A leucine on the edge of a β-strand marks this site on an archaeal uroporphyrinogen decarboxylase (URO-D) domain-containing protein. Its backbone is available for strand pairing, and beside it lies a largely hydrophobic surface formed by a helix and a loop. The binder is a 67-residue minibinder. All structures and effects described here are predicted, and none rests on a binding measurement.

Target sequence: MTSRGGVGVLHICGNVQKILKEMAEVGFDALSIEEKVDVAAAKAVIGPRPALVGNISAAKTLFLGKPEQVREEAKRAIAAGINVLAPGCGIAPRTPLENIRALVDAST

Starting binder sequence: GSHYRGRRYQSKHISARIEPEPDPRTGREIFVVYLRRRAPSGQPVLIELTAPTPAEAERQFRVLTRQ

A model of the two together, with the target as the first chain:
């Protein structure tokens, strides 16, 4: 569990699809989720609150992938209802800068 | 001594900053890059990245804010 600027954010690694409603009922302002979580299904279960943070694969996509894979995954996450684009669980040092740029490009 | 205090950038389309924050898992200092980008539809896009050092955070920041 983390707190950022007075905002309660819960992060749980792994596929937490089954317990999303219970996590949301605790009262956190945001939930940080991994790439394994189906964003659209999660949003349908929890509604407009808490905000969803994630769910871009840090290793497979951001570190090892190519810019077009990053853009595609990011656009899908946004369309599915992600509120804050972020790596799902930890970012590798030296993630290619072109892949970091692709996150911004996905928002256009 | 001195220490990294973060960084901010503001333009018509982008608001970005770097904040030094404790890593909630380890307690070590990490650097979080926050970006808010205005989309053509008017709906904002929010991005958060972390880095282990100020130098890496600055590299990410420059790429995210480059026109």
């Amino acid at each position: 569990m983390t707190s950022r600027g007075g905002v309660g954010v819960l992060h749980i690694c792994g596929n937490v699809q089954k317990i999303l409603k219970e996590m949301a009922e605790v009262g956190f302002d945001a939930l940080s989720i991994e790439e394994k979580v189906d964003v659209a299904a999660a949003k349908a279960v929890i509604g407009p609150r808490p905000a969803l943070v994630g769910n871009i694969s840090a290793a497979k996509t951001l570190f090892l992938g190519k810019p077009e894979q990053v853009r595609e995954e990011a656009k899908r996450a946004i369309a599915a209802g992600i509120n804050v684009l972020a790596p799902g669980c930890g970012i590798a040092p030296r993630t290619p800068l072109e892949n970091i740029r692709a996150l911004v490009d996905a928002s256009t | 001594g001195s220490h990294y205090r973060g960084r901010r950038y503001q333009s018509k389309h982008i608001s970005a900053r770097i904040e030094p924050e404790p890593d909630p898992r380890t307690g070590r200092e990490i650097f979080v890059v926050y970006l808010r980008r205005r989309a053509p539809s008017g709906q904002p896009v929010l991005i958060e990245l972390t880095a282990p050092t100020p130098a890496e955070a600055e590299r990410q920041f420059r790429v995210l804010t480059r026109q």

The leucine is target Leu85; all residues numbered above 67 belong to the target, and all mutations are in the binder. In the starting design, which is the initial lead, the binder's fourth strand pairs with Leu85 through the backbones of Leu46 and Glu48. The binder's helix rests against target Leu97, Ile100, Arg101 and Val104.

Judged against the starting design, tryptophan in place of Leu49, on the fourth strand, confers greatly improved predicted binding. Leucine contacts target Pro87 and Ile91, whereas the indole reaches Ile91, Pro93, Thr95, Leu97 and Ile100 and hydrogen-bonds to the Ala92 backbone. The broad ring probably fills the space between loop and helix better. The binder also shifts: Glu48 loses its pairing with Leu85, while Leu35 meets Val104 and Gln43 engages Ile78 and Ser107. This design becomes the current lead.

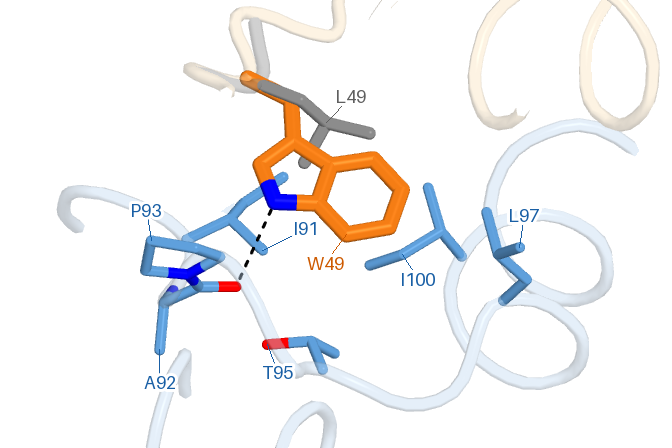
Tryptophan (orange) in place of Leu49 (gray), with the old binder laid onto the new pose, among target Ile91, Ala92, Pro93, Thr95, Leu97 and Ile100 (blue). In every panel, a dashed line is a polar contact in that particular model; the text follows the consensus of the predictions, so the two can differ.

The next design carries histidine in place of Arg37, on the third strand, and is predicted to underperform the current lead. Arginine lies against target Val104 and Thr108, but histidine only grazes Ser107, suggesting that it is too short to span the gap. Arg37 stays.

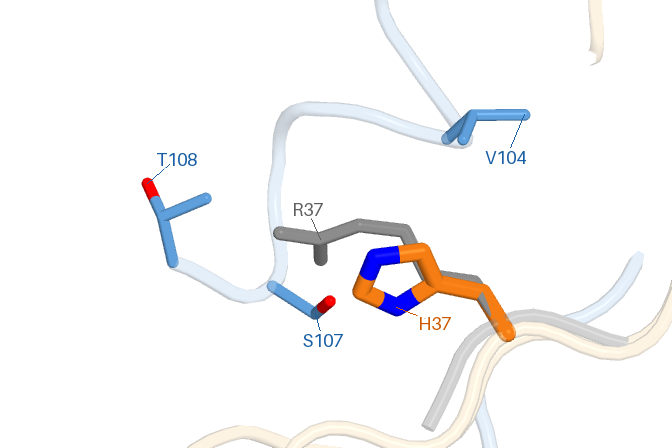
Histidine in place of Arg37, near target Val104, Ser107 and Thr108.

With glutamate in place of Pro44, the modelled interaction is strengthened. This fourth-strand position keeps its backbone hydrogen bond to target Leu85 but gives up contact with Val84. Elsewhere, Arg37 gains a bond to the Val104 backbone and Ala39 settles against Ser107 and Thr108, although Gln43 loses its bond to Ser107. Glutamate adds no contact itself, so the benefit may come from relieving the strand of a rigid proline. The mutation is carried forward.

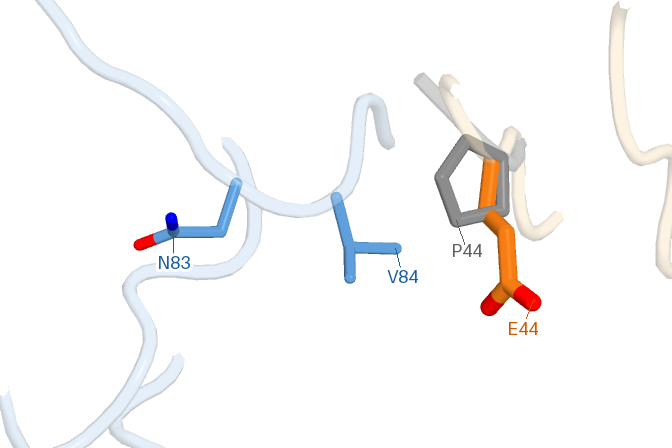
Glutamate in place of Pro44, beside target Asn83 and Val84.

Relative to the current lead, alanine in place of Leu46 confers essentially no change in predicted binding. Side-chain contact with target Val84 disappears, but the backbone bond to Leu85 persists and Glu44 now touches Val84. The main chain seems to matter most here. The lead keeps Leu46.

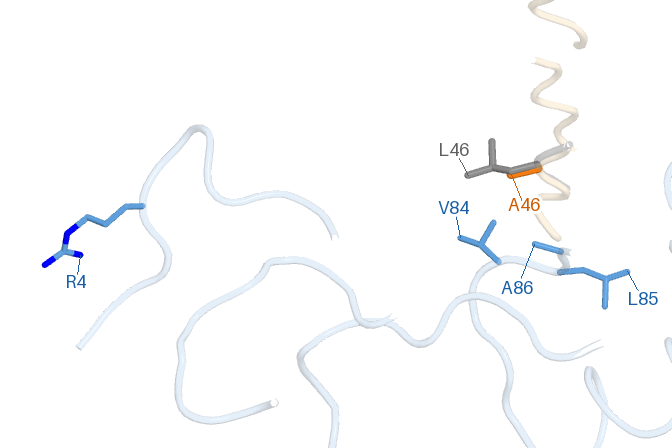
Alanine in place of Leu46, near target Val84, Leu85 and Ala86.

A binder with tyrosine in place of Gln43 is expected to fall far short of the current lead. At this end of the fourth strand, glutamine contacts target Ile78 and Ser107 and hydrogen-bonds to the Asn83 backbone. Tyrosine retains only Ile78, and Arg37 and Ala39 also lose some of their hold on the target's C-terminal end. A bulky ring apparently cannot replace the slender, flexible amide, and Gln43 is kept.

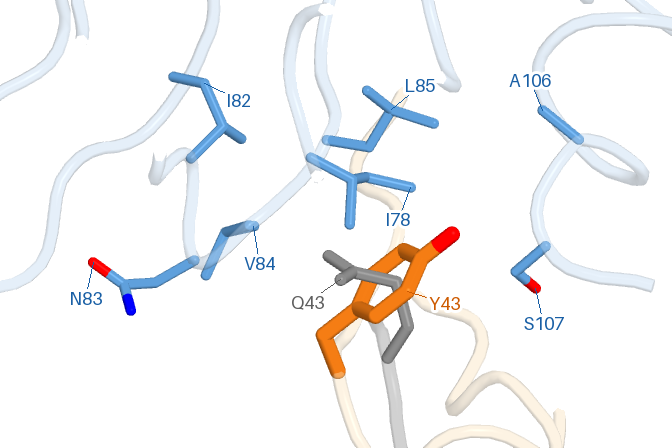
Tyrosine in place of Gln43, with target Ile78, Asn83 and Ser107.

In the variant with leucine in place of Arg59, the predicted interaction is greatly weakened. Arginine, on the binder's helix, lies against target Leu97, whereas the variant yields no reliable bound arrangement. That one contact does not explain so large an effect. The mutation is dropped.

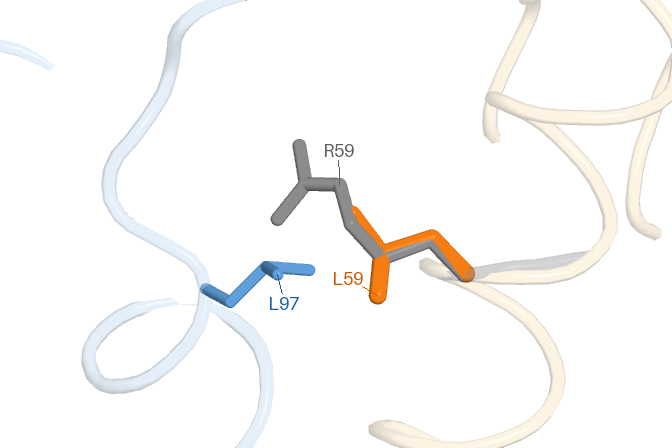
Leucine in place of Arg59, with the variant laid onto the earlier design's pose, near target Leu97.

Compared with the current lead, glutamine in place of Arg37 confers diminished predicted binding. In this lead, arginine rests on target Val104 and hydrogen-bonds to the backbones of Val104 and Ser107; glutamine keeps only the bond to Val104. Binder Ser41 and Arg66 also lose bonds, to Thr108 and Arg101 respectively, despite some new packing elsewhere. As with histidine, the likely shortfall is in reach and hydrogen-bond donors. Arg37 remains.

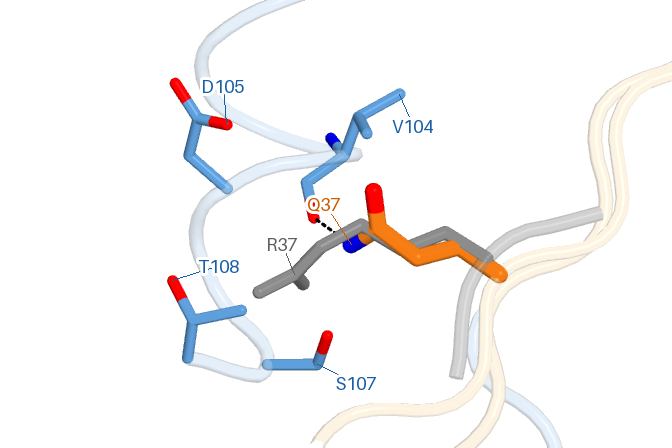
Glutamine in place of Arg37, near target Val104, Ser107 and Thr108.

The design with histidine in place of Trp49 outperforms the current lead in modelled binding. The smaller ring keeps target Ile91 and Ile100 and picks up Pro93, but gives up Thr95, Leu97 and the Ala92 hydrogen bond. Binder Leu64 gains contact with Arg101, while Arg59 eases away from Leu97. Both rings fare better than the original leucine, suggesting a preference for flat aromatic groups, but the contacts do not establish why histidine is ahead. This design becomes the lead.

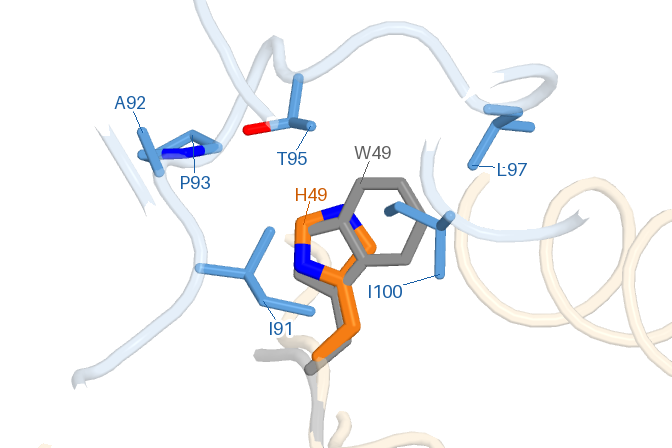
Histidine in place of Trp49, among target Ile91, Ala92, Pro93, Thr95, Leu97 and Ile100.

With lysine in place of Arg59, the computed interaction is preserved. Lysine keeps the positive charge and lies against target Leu97, which arginine now only brushes. The restored contact brings no evident benefit, and the lead is unchanged.

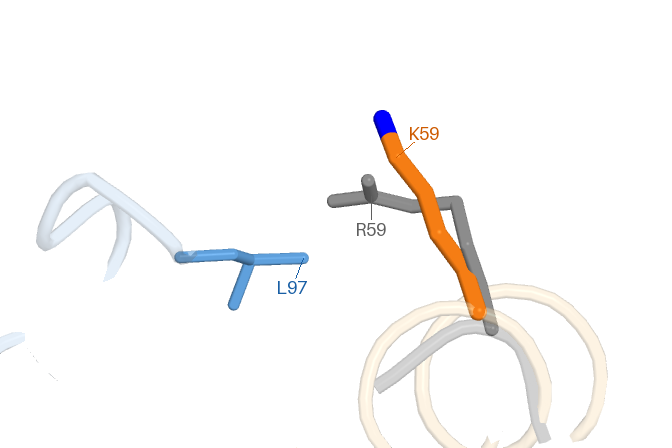
Lysine in place of Arg59, beside target Leu97.

Against the current lead, phenylalanine in place of Val63 confers no appreciable change in predicted binding. Both helix residues contact target Leu97 and share a backbone-mediated hydrogen bond with Arg101. The ring adds packing against Glu98 and Arg101, but these charged neighbours probably offer little hydrophobic burial. Val63 is retained.

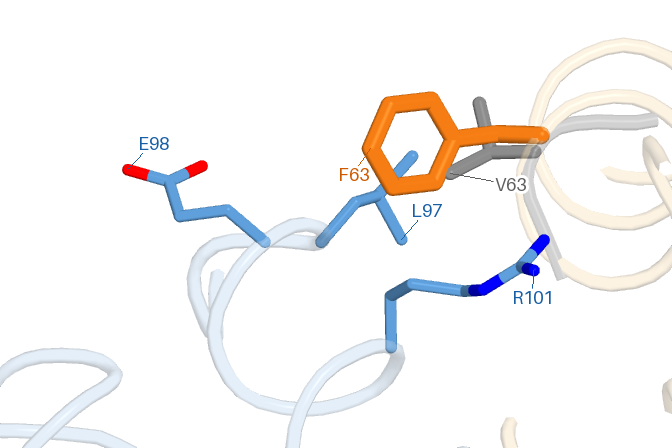
Phenylalanine in place of Val63, with target Leu97, Glu98 and Arg101.

A design bearing serine in place of Gly6 is predicted to match the current lead. Neither residue makes lasting contact with the target from this binder loop, consistent with a position outside the interface. Gly6 stays.

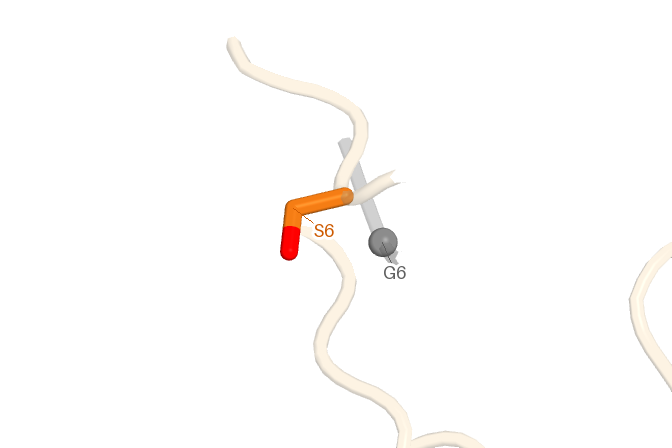
Serine in place of Gly6, with no target residue close enough to be drawn.

In the variant with methionine in place of Leu46, the modelled interaction is maintained. These similarly sized hydrophobic residues both cover target Val84 and keep the backbone bond to Leu85. The mutation is not adopted.

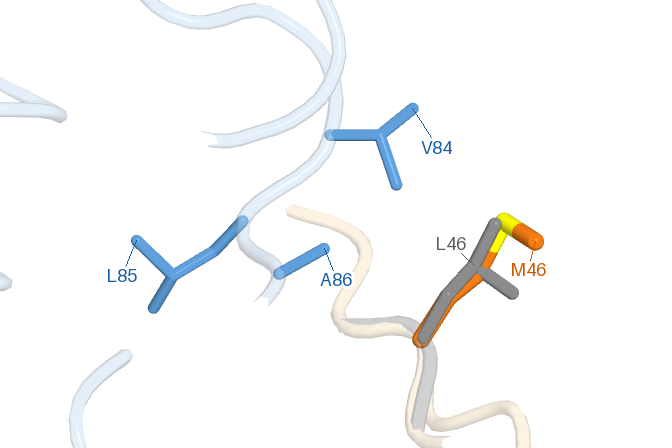
Methionine in place of Leu46, near target Val84, Leu85 and Ala86.

Judged against the current lead, valine in place of Ile47 leaves predicted binding about the same. Isoleucine reaches from the fourth strand to target Pro87, Ile100, Leu103 and Val104, while valine, one carbon smaller, contacts only Ile100. The contacts do not explain this tolerance, though both residues are β-branched and suit a strand. Ile47 is kept.

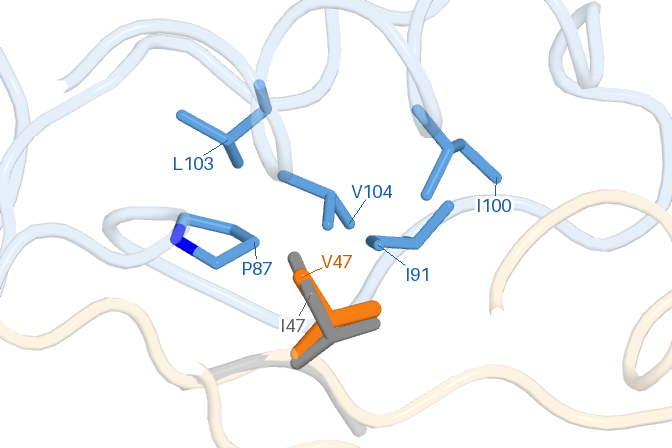
Valine in place of Ile47, among target Pro87, Ile91, Ile100, Leu103 and Val104.

The binder carrying valine in place of Arg59 is expected to match the current lead. Both side chains merely skim target Leu97. Positive charge therefore seems dispensable here, and the earlier leucine result, obtained with Trp49 present, cannot be read as a general penalty on hydrophobic residues. Arg59 remains.

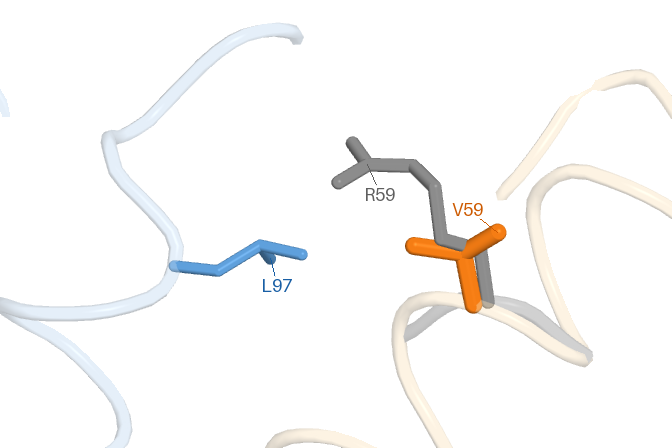
Valine in place of Arg59, near target Leu97.

With lysine in place of Glu44, the predicted interaction is preserved. The backbone bond to target Leu85 holds, and lysine adds contact with Val84. Tolerance of the reversed charge supports the inference that glutamate helped by replacing proline. The lead retains Glu44.

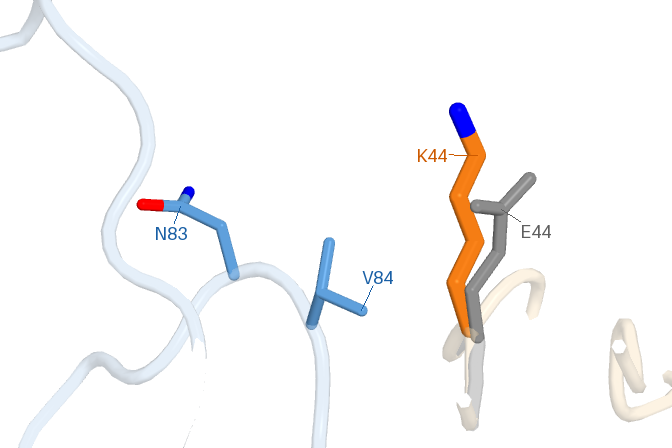
Lysine in place of Glu44, beside target Asn83 and Val84.

Retested now that the lead carries His49, alanine in place of Leu46 again confers no real change in predicted binding. Contact with target Val84 is lost, this time without Glu44 compensating, while the Leu85 backbone bond survives. Leu46 is kept.

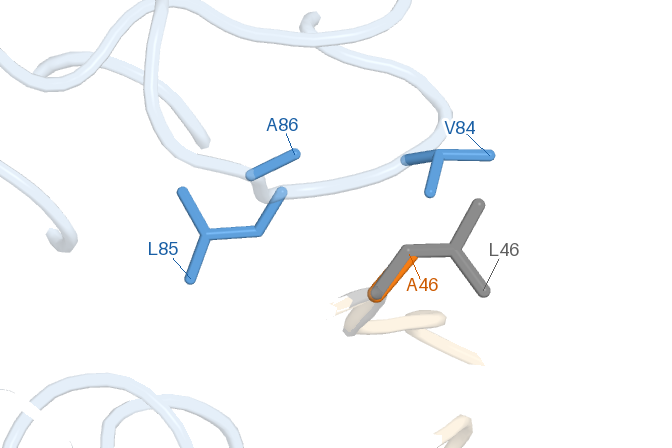
Alanine in place of Leu46, with target Val84, Leu85 and Ala86.

The best design overall has glutamate in place of Pro44 and histidine in place of Leu49. It is predicted to bind far better than the starting design, with a confidently modelled interface.

Final binder sequence: GSHYRGRRYQSKHISARIEPEPDPRTGREIFVVYLRRRAPSGQEVLIEHTAPTPAEAERQFRVLTRQ

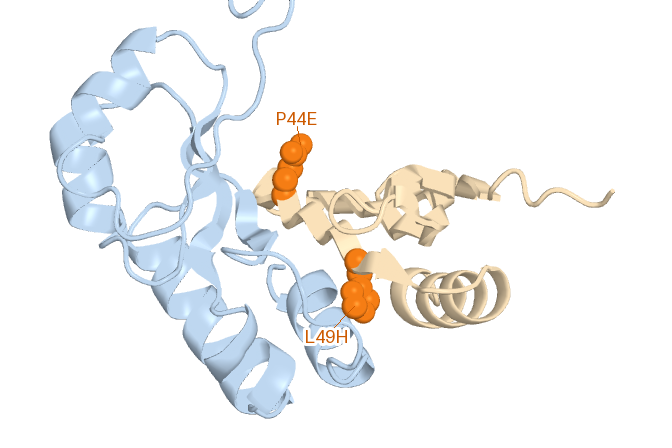
The whole final complex, with the target pale blue, the binder pale orange and the side chains that differ from the start as orange spheres.

For this target, the predictions favor a binder strand that pairs with Leu85 through the backbones of positions 44 and 46. Either charge is accepted at 44, and leucine, methionine or alanine at 46. Position 49 is best served by an aromatic ring, histidine ahead of tryptophan, against target Ile91, Pro93 and Ile100. Hydrophobic residues at 35, 45, 47 and 64 cover the patch around Ile100, Leu103 and Val104, with valine sufficient at 47. Two flexible polar residues appear to secure the rim: Arg37, bonding to the Val104 and Ser107 backbones, and Gln43, bonding to that of Asn83. The predictions argue against shorter side chains at 37, tyrosine at 43, proline at 44 and, at least alongside Trp49, leucine at 59. Extra packing from positions 59 and 63 brings no predicted gain.